# Substitutions in a minibinder against a blue copper domain protein

The target was the blue (type 1) copper domain-containing protein from Ginsengibacter hankyongi.

Target sequence: MFVSFSCSKSGNTPANNGTGGTGVTPGTVSIANMAFGPSSLTVKVGTTVTWKNNDGYAHTVTSDDGTSFNSGNIGGGASYSYVTKTAGTFAYHCNIHSGMTATLVVTQ

Starting binder sequence: QSLAEREARLARFAHVDLELLIEDEKDFDAFLNALQALVRRIRAAGYARSSRIRRDRRRMKRKLRRALRRNRGRPRIRRRIREQLRFLSQ

Co-folded model of the target and the binder:
Amino acid sequence: MFVSFSCSKSGNTPANNGTGGTGVTPGTVSIANMAFGPSSLTVKVGTTVTWKNNDGYAHTVTSDDGTSFNSGNIGGGASYSYVTKTAGTFAYHCNIHSGMTATLVVTQ
Amino acid sequence: QSLAEREARLARFAHVDLELLIEDEKDFDAFLNALQALVRRIRAAGYARSSRIRRDRRRMKRKLRRALRRNRGRPRIRRRIREQLRFLSQ
């Protein structure tokens, strides 16, 4: 479930009003107008982060360290997901468009 | 949109690595179409004489000419590049 406002999708799911953590929404980064939004995202280890490419042409999500994550080309309208594994601060960029940069902060 | 906003957007296009983008012809076409749409809006707003706009247009043209030389075995791509060069030179 998610959302009371975004409860359906081609996907799924409703809102729960409990104190339990069911239906935790993964972090989402929008790629639009050759930029990542938000430019800094903080999530806990184990969170799936999803980048949605809302431009009509390809971008990449490439960690600056060269090893933590690398999407390859994400075509227009496509998405890339990464399950966070270790705590840290991970700068990343698009390989195709110089100056498209952002930061993923992963906390314990 | 302001002149500064349009200058910033064109600069993002001008800093592209075309060789990575050109690997997928559909993505390359979409990128060039988006660039062309931006340049049309810049021209319609009367901003074409801005020194930053002119600089980044020239930078984009240089990248396109390099791509033309490096992709001799790809006639559809070369035709698309030549079309874009003519458009940017208007």

All structures and binding effects described here were computed, and none were measured.

## Trial 1: R12L and V16M

In the starting binder, R12 in helix 1 hydrogen-bonded to the backbone of target N33 and lay against M34, while loop residue V16 rested on target H97. With R12L and V16M, predicted affinity fell sharply, and the starting sequence remained the working design. No reliable bound arrangement emerged. Leucine cannot form the side-chain hydrogen bond, but its effect could not be separated from that of the methionine.

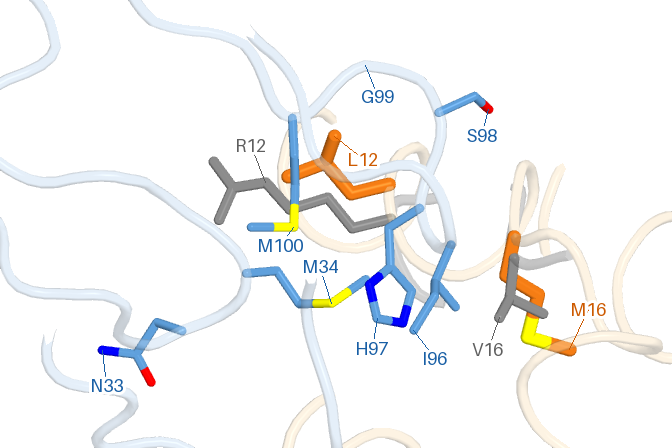
R12L and V16M near target N33, M34 and H97, with old side chains in gray, new ones in orange and target residues in blue. In every panel, a dashed line is a polar contact in that particular model; some don't hold up in repeat predictions, and the text doesn't count them.

## Trial 2: R12Q and D27N

R12Q altered the binder's contact with target N33 and M34, and D27N neutralized a helix 3 residue lying against target A58. Computed binding was essentially unchanged, and neither substitution was kept. Q12 still touched M34 but lacked the hydrogen bond, and N27 stayed on A58. Neither charge therefore seemed indispensable, although opposing effects may have cancelled.

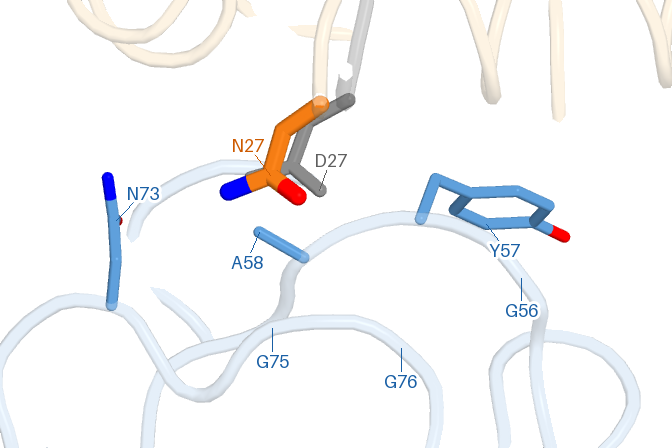
D27N beside target Y57, A58 and N73.

## Trial 3: F13L and D27E

F13L replaced the helix 1 ring that contacted target M34, and D27E lengthened the acidic side chain next to target A58. The pair was predicted to destabilize the complex severely and was dropped. The binder could no longer be placed with confidence. Loss of the broad aromatic surface or crowding by glutamate could have been responsible.

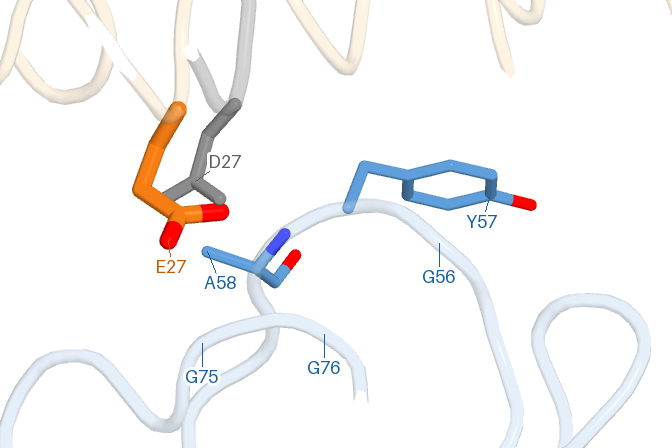
D27E with target G56, Y57 and A58.

## Trial 4: D27P and F31Y

Both substitutions lay in helix 3, where binder D27 met target A58 and binder F31 met target Y57. Computed binding went down steeply with D27P and F31Y, so the working design stood. The variant had no well-defined binding mode. Proline restricts the backbone and tyrosine adds a hydroxyl that is costly to bury, so either may have disturbed the fit.

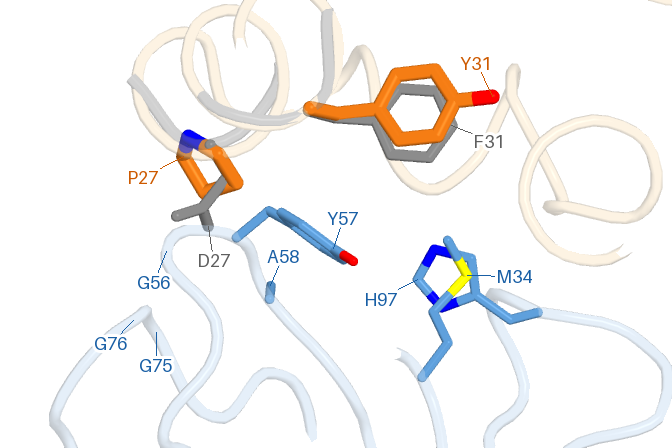
D27P and F31Y laid onto the earlier design's pose, near target M34, Y57 and A58.

## Trial 5: R12E and D27E

R12E reversed the charge of the residue touching target N33 and M34, and D27E extended the one touching target A58. A large decrease in predicted affinity followed, and the pair was discarded. The modelled placement was too uncertain to show contacts. Glutamate cannot donate a hydrogen bond to a backbone carbonyl as arginine can, but D27E, shared with trial 3, was also a plausible cause.

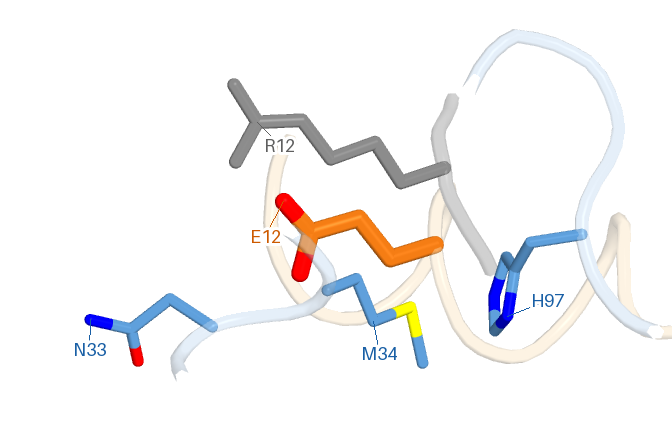
R12E near target N33, M34 and H97.

## Trial 6: V16F

V16F alone enlarged the binder loop residue that rested on target H97. Predicted affinity held about level, and valine was retained. F16 only grazed target I96 and H97, suggesting that the ring was accommodated without adding useful packing.

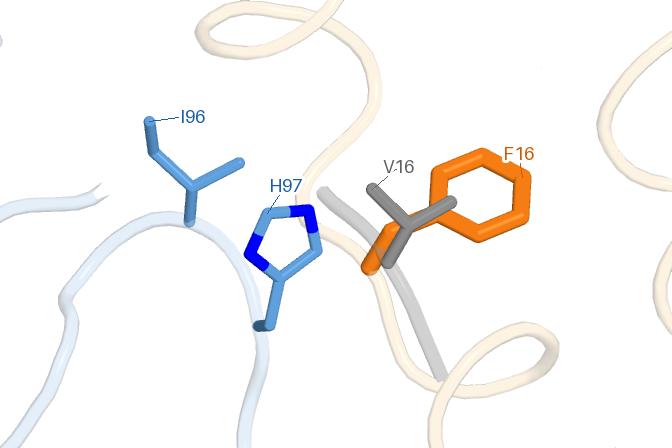
V16F beside target I96 and H97.

## Trial 7: R12K

R12K preserved the positive charge of the residue that bonded to the target N33 backbone and leaned on M34. Predicted affinity rose, and this variant became the working design. K12 made the same contacts as arginine, so these did not explain the gain. The slimmer lysine may simply have fitted more easily.

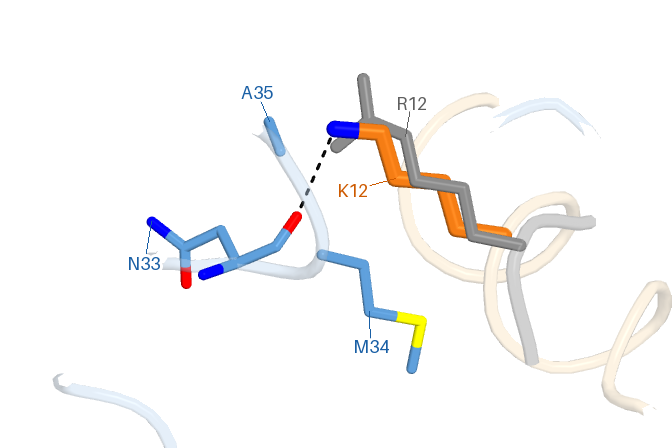
R12K with target N33, M34 and A35.

## Trial 8: K12R and A30Q

K12R restored arginine beside target N33 and M34, while A30Q enlarged a helix 3 residue that touched target Y57. Computed binding went down, and neither change was carried forward. R12 kept the hydrogen bond and the M34 contact, whereas Q30 met target G56 in place of Y57. Undoing the previous gain could account for the result, leaving the effect of glutamine unclear.

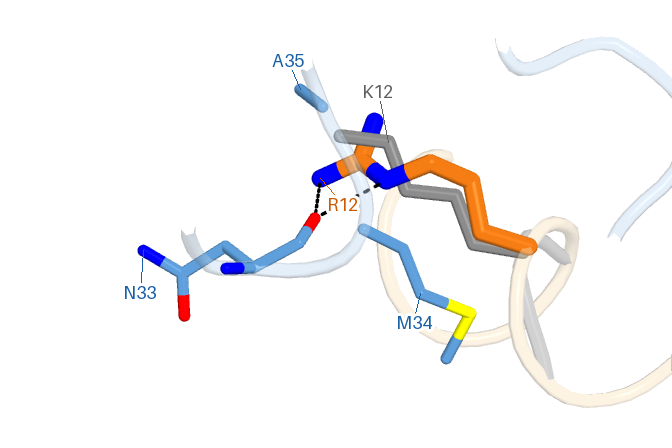
K12R with target N33, M34 and A35.

## Trial 9: F13V and V16Y

F13V shrank the binder side chain on target M34, and V16Y enlarged the one on target H97. Together they were predicted to destabilize the complex greatly and were rejected. No dependable model of the bound state was obtained. Since position 16 had tolerated a ring in trial 6, loss of F13 was the likelier cause, though the tyrosine hydroxyl could have contributed.

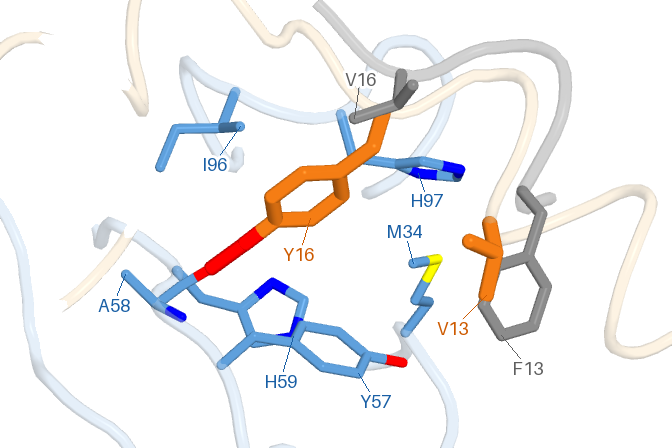
V16Y and F13V near target M34, Y57, I96 and H97.

## Trial 10: R9Q and D17F

In the working design, R9 in helix 1 only brushed target N33, and loop residue D17 shared a main-chain hydrogen bond with target I96. R9Q and D17F increased predicted affinity, and both were adopted. Q9 had no lasting target contact, while F17 kept the hydrogen bond and also packed against I96. Elsewhere, binder L21 gained contact with target A58, and binder A30 with target G56. Covering the nonpolar I96 with a ring probably helped, although this trial did not isolate that effect.

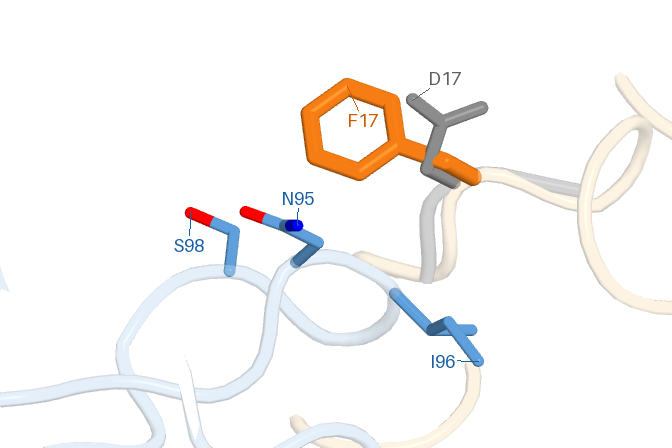
D17F beside target N95, I96 and S98.

## Trial 11: F17L and A30E

F17L removed the ring lying on target I96, and A30E placed a long acidic side chain where alanine had touched target G56. Predicted affinity fell by a wide margin, and the working design was left as it was. L17 retained the main-chain bond but lost the packing on I96. Binder E30 and A34 contacted target Y57, while binder L21 left target A58. The lost ring contact was a plausible cause, possibly compounded by glutamate shifting helix 3.

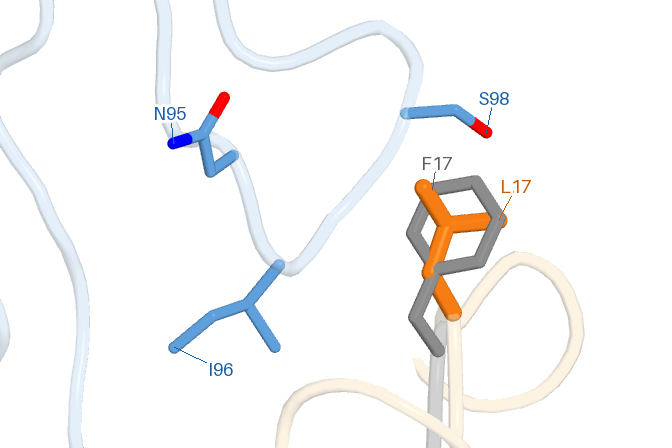
F17L beside target N95, I96 and S98.

## Trial 12: H15I and A30F

Binder H15, at the end of helix 1, formed a main-chain hydrogen bond with target S98, and binder A30 sat against target G56. With H15I and A30F, computed binding dropped heavily, and both were set aside. The binder's position on the target was unresolved. The β-branched isoleucine may have distorted the helix end, or phenylalanine may have been too bulky for position 30.

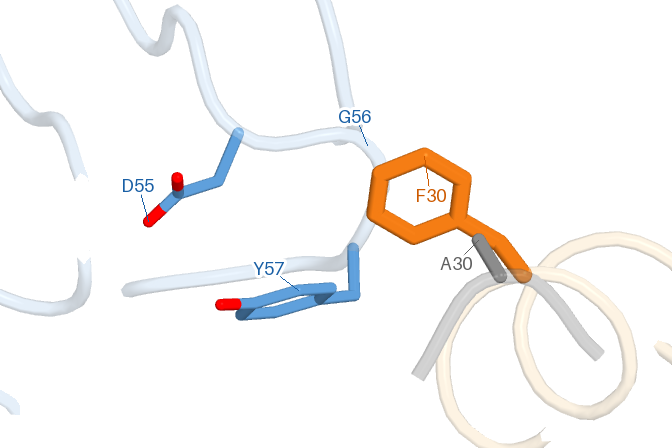
A30F laid onto the earlier design's pose, near target D55, G56 and Y57.

## Trial 13: F13I and H15S

F13I changed the side chain contacting target M34, and H15S changed the residue whose backbone paired with target S98. The combination was predicted to destabilize the complex strongly and was not retained. Once more, no trustworthy bound structure resulted. Leucine, valine and isoleucine at position 13 had each accompanied a large loss, which pointed to a need for the ring, although none was tested alone.

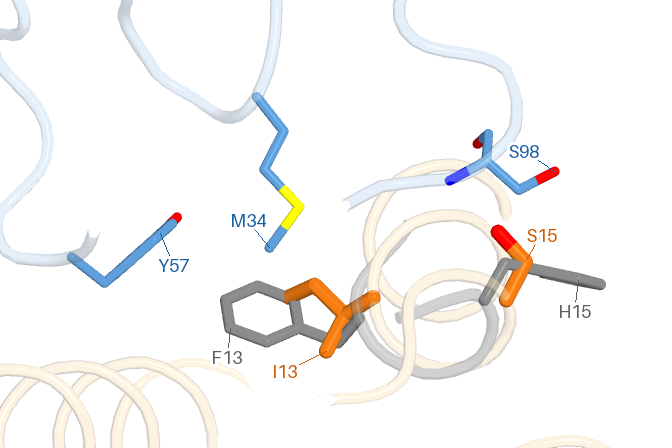
H15S and F13I laid onto the earlier design's pose, with target M34, Y57 and S98.

## Trial 14: E23A and A30D

E23A trimmed a binder loop residue with no persistent target contact, and A30D introduced a short acidic side chain next to target G56. Computed binding went up, and both entered the working design. A23 remained uninvolved, while D30 lay against target Y57. Binder F13 and A34 also gained contact with Y57, and binder D27 formed a hydrogen bond to target N73. Binder L21 lost target A58, and binder F31 lost target M34. The interface appeared to have resettled around Y57, but neither substitution could be credited separately.

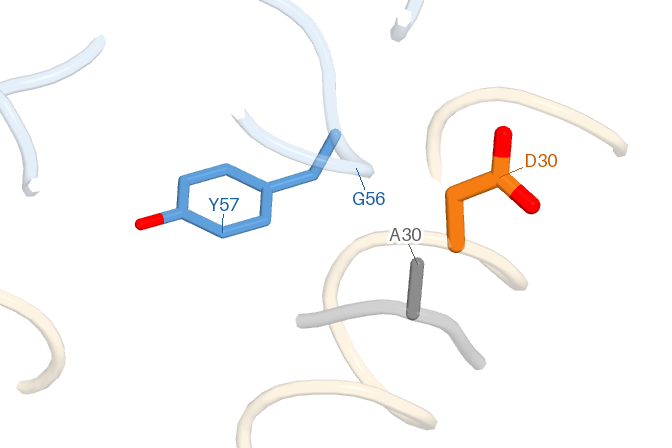
A30D beside target G56 and Y57.

## Trial 15: R6F and L20K

Binder R6 in helix 1 did not consistently reach the target. Binder L20 in helix 2 touched target N95 and I96 and had a backbone hydrogen bond with N73. R6F and L20K were predicted to stabilize the complex and were carried forward. F6 likewise made no stable contact, and K20 kept the N73 bond and the I96 packing but lost N95. These contacts offered no explanation for the gain.

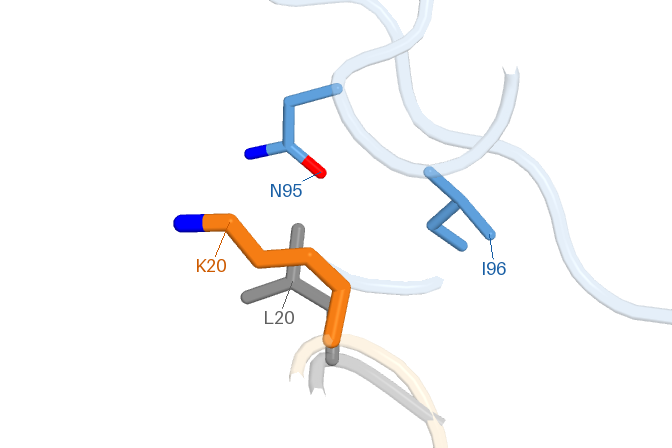
L20K beside target N95 and I96.

## Trial 16: K20F

K20F put a ring at the binder position that bonded to target N73 and rested on I96. There was no appreciable change in predicted affinity, so lysine stayed. F20 kept both interactions and reached target N95, but binder F17 lost its packing on I96. The two rings may have competed for the same surface.

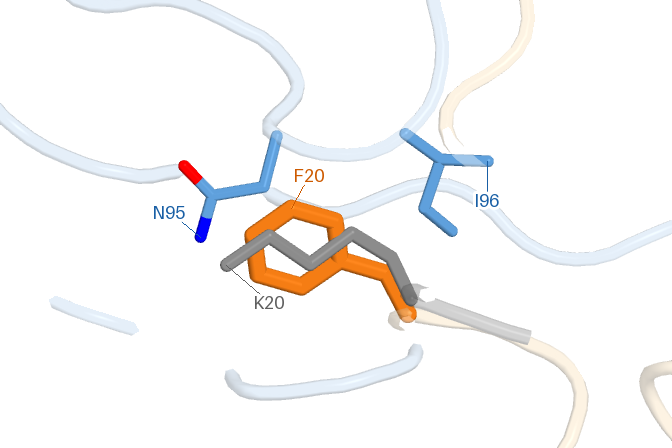
K20F beside target N95 and I96.

## Trial 17: F17D and K63Q

F17D returned aspartate to the loop position whose ring now covered target I96 and S98, and K63Q changed a helix 4 residue without regular target contact. Predicted affinity decreased, and the working design was kept. D17 preserved only the main-chain bond to I96. As Q63 did not engage the target either, the lost packing was the likelier cause, in agreement with trials 10 and 11.

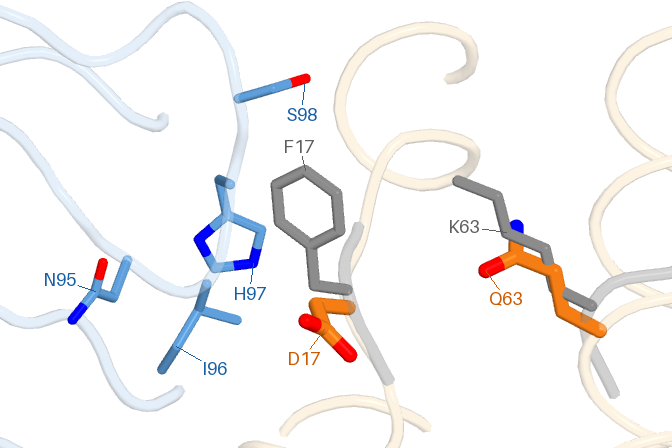
F17D and K63Q, with target N95, I96, H97 and S98.

## Final design

The best design came from trial 15 and carried R6F, R9Q, R12K, D17F, L20K, E23A and A30D. Its predicted affinity was far above that of the starting binder, and its interface was modelled with confidence.

Final binder sequence: QSLAEFEAQLAKFAHVFLEKLIADEKDFDDFLNALQALVRRIRAAGYARSSRIRRDRRRMKRKLRRALRRNRGRPRIRRRIREQLRFLSQ

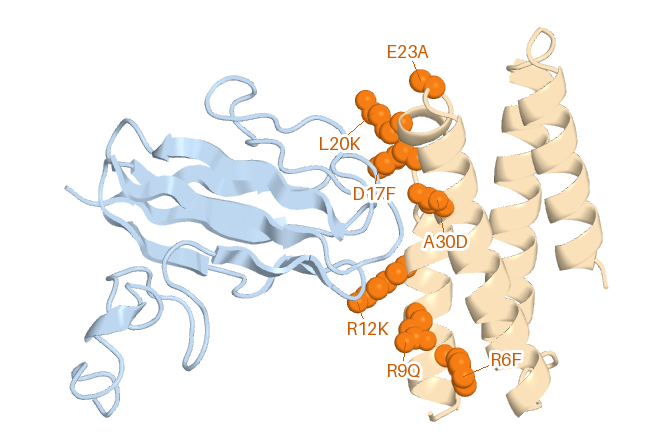
The whole final complex, with the target in pale blue, the binder in pale orange and side chains that differ from the start as orange spheres.

## What the predictions favored

The predictions favored a binder that met the target's loops with aromatic packing and backbone hydrogen bonds. Near target N33 and M34, lysine was preferred to arginine at binder position 12, the only gain traced to a single substitution. Phenylalanine at position 13 bridged target M34 and Y57.

Along target I96 to S98, the backbones of binder residues 15 and 17 supplied hydrogen bonds, with histidine retained at 15 and phenylalanine favored at 17. Valine sufficed at position 16, and binder L21 added nonpolar contact with I96. Position 20 accepted lysine or phenylalanine about equally.

Around target Y57, the favored binder side chains were a short aspartate at 30, phenylalanine at 31 and alanine at 34, while binder D27 engaged target A58 and N73. Positions 21 and 34 were never varied.

The predictions argued against aliphatic replacements for F13, leucine or aspartate at 17, leucine or glutamate at 12, glutamate or proline at 27, and long or bulky side chains at 30. Variants containing V16M, V16Y, F31Y or a replacement for H15 also fared poorly. All of these cautions came from paired substitutions, and the most consistent was to avoid removing the rings at positions 13 and 17.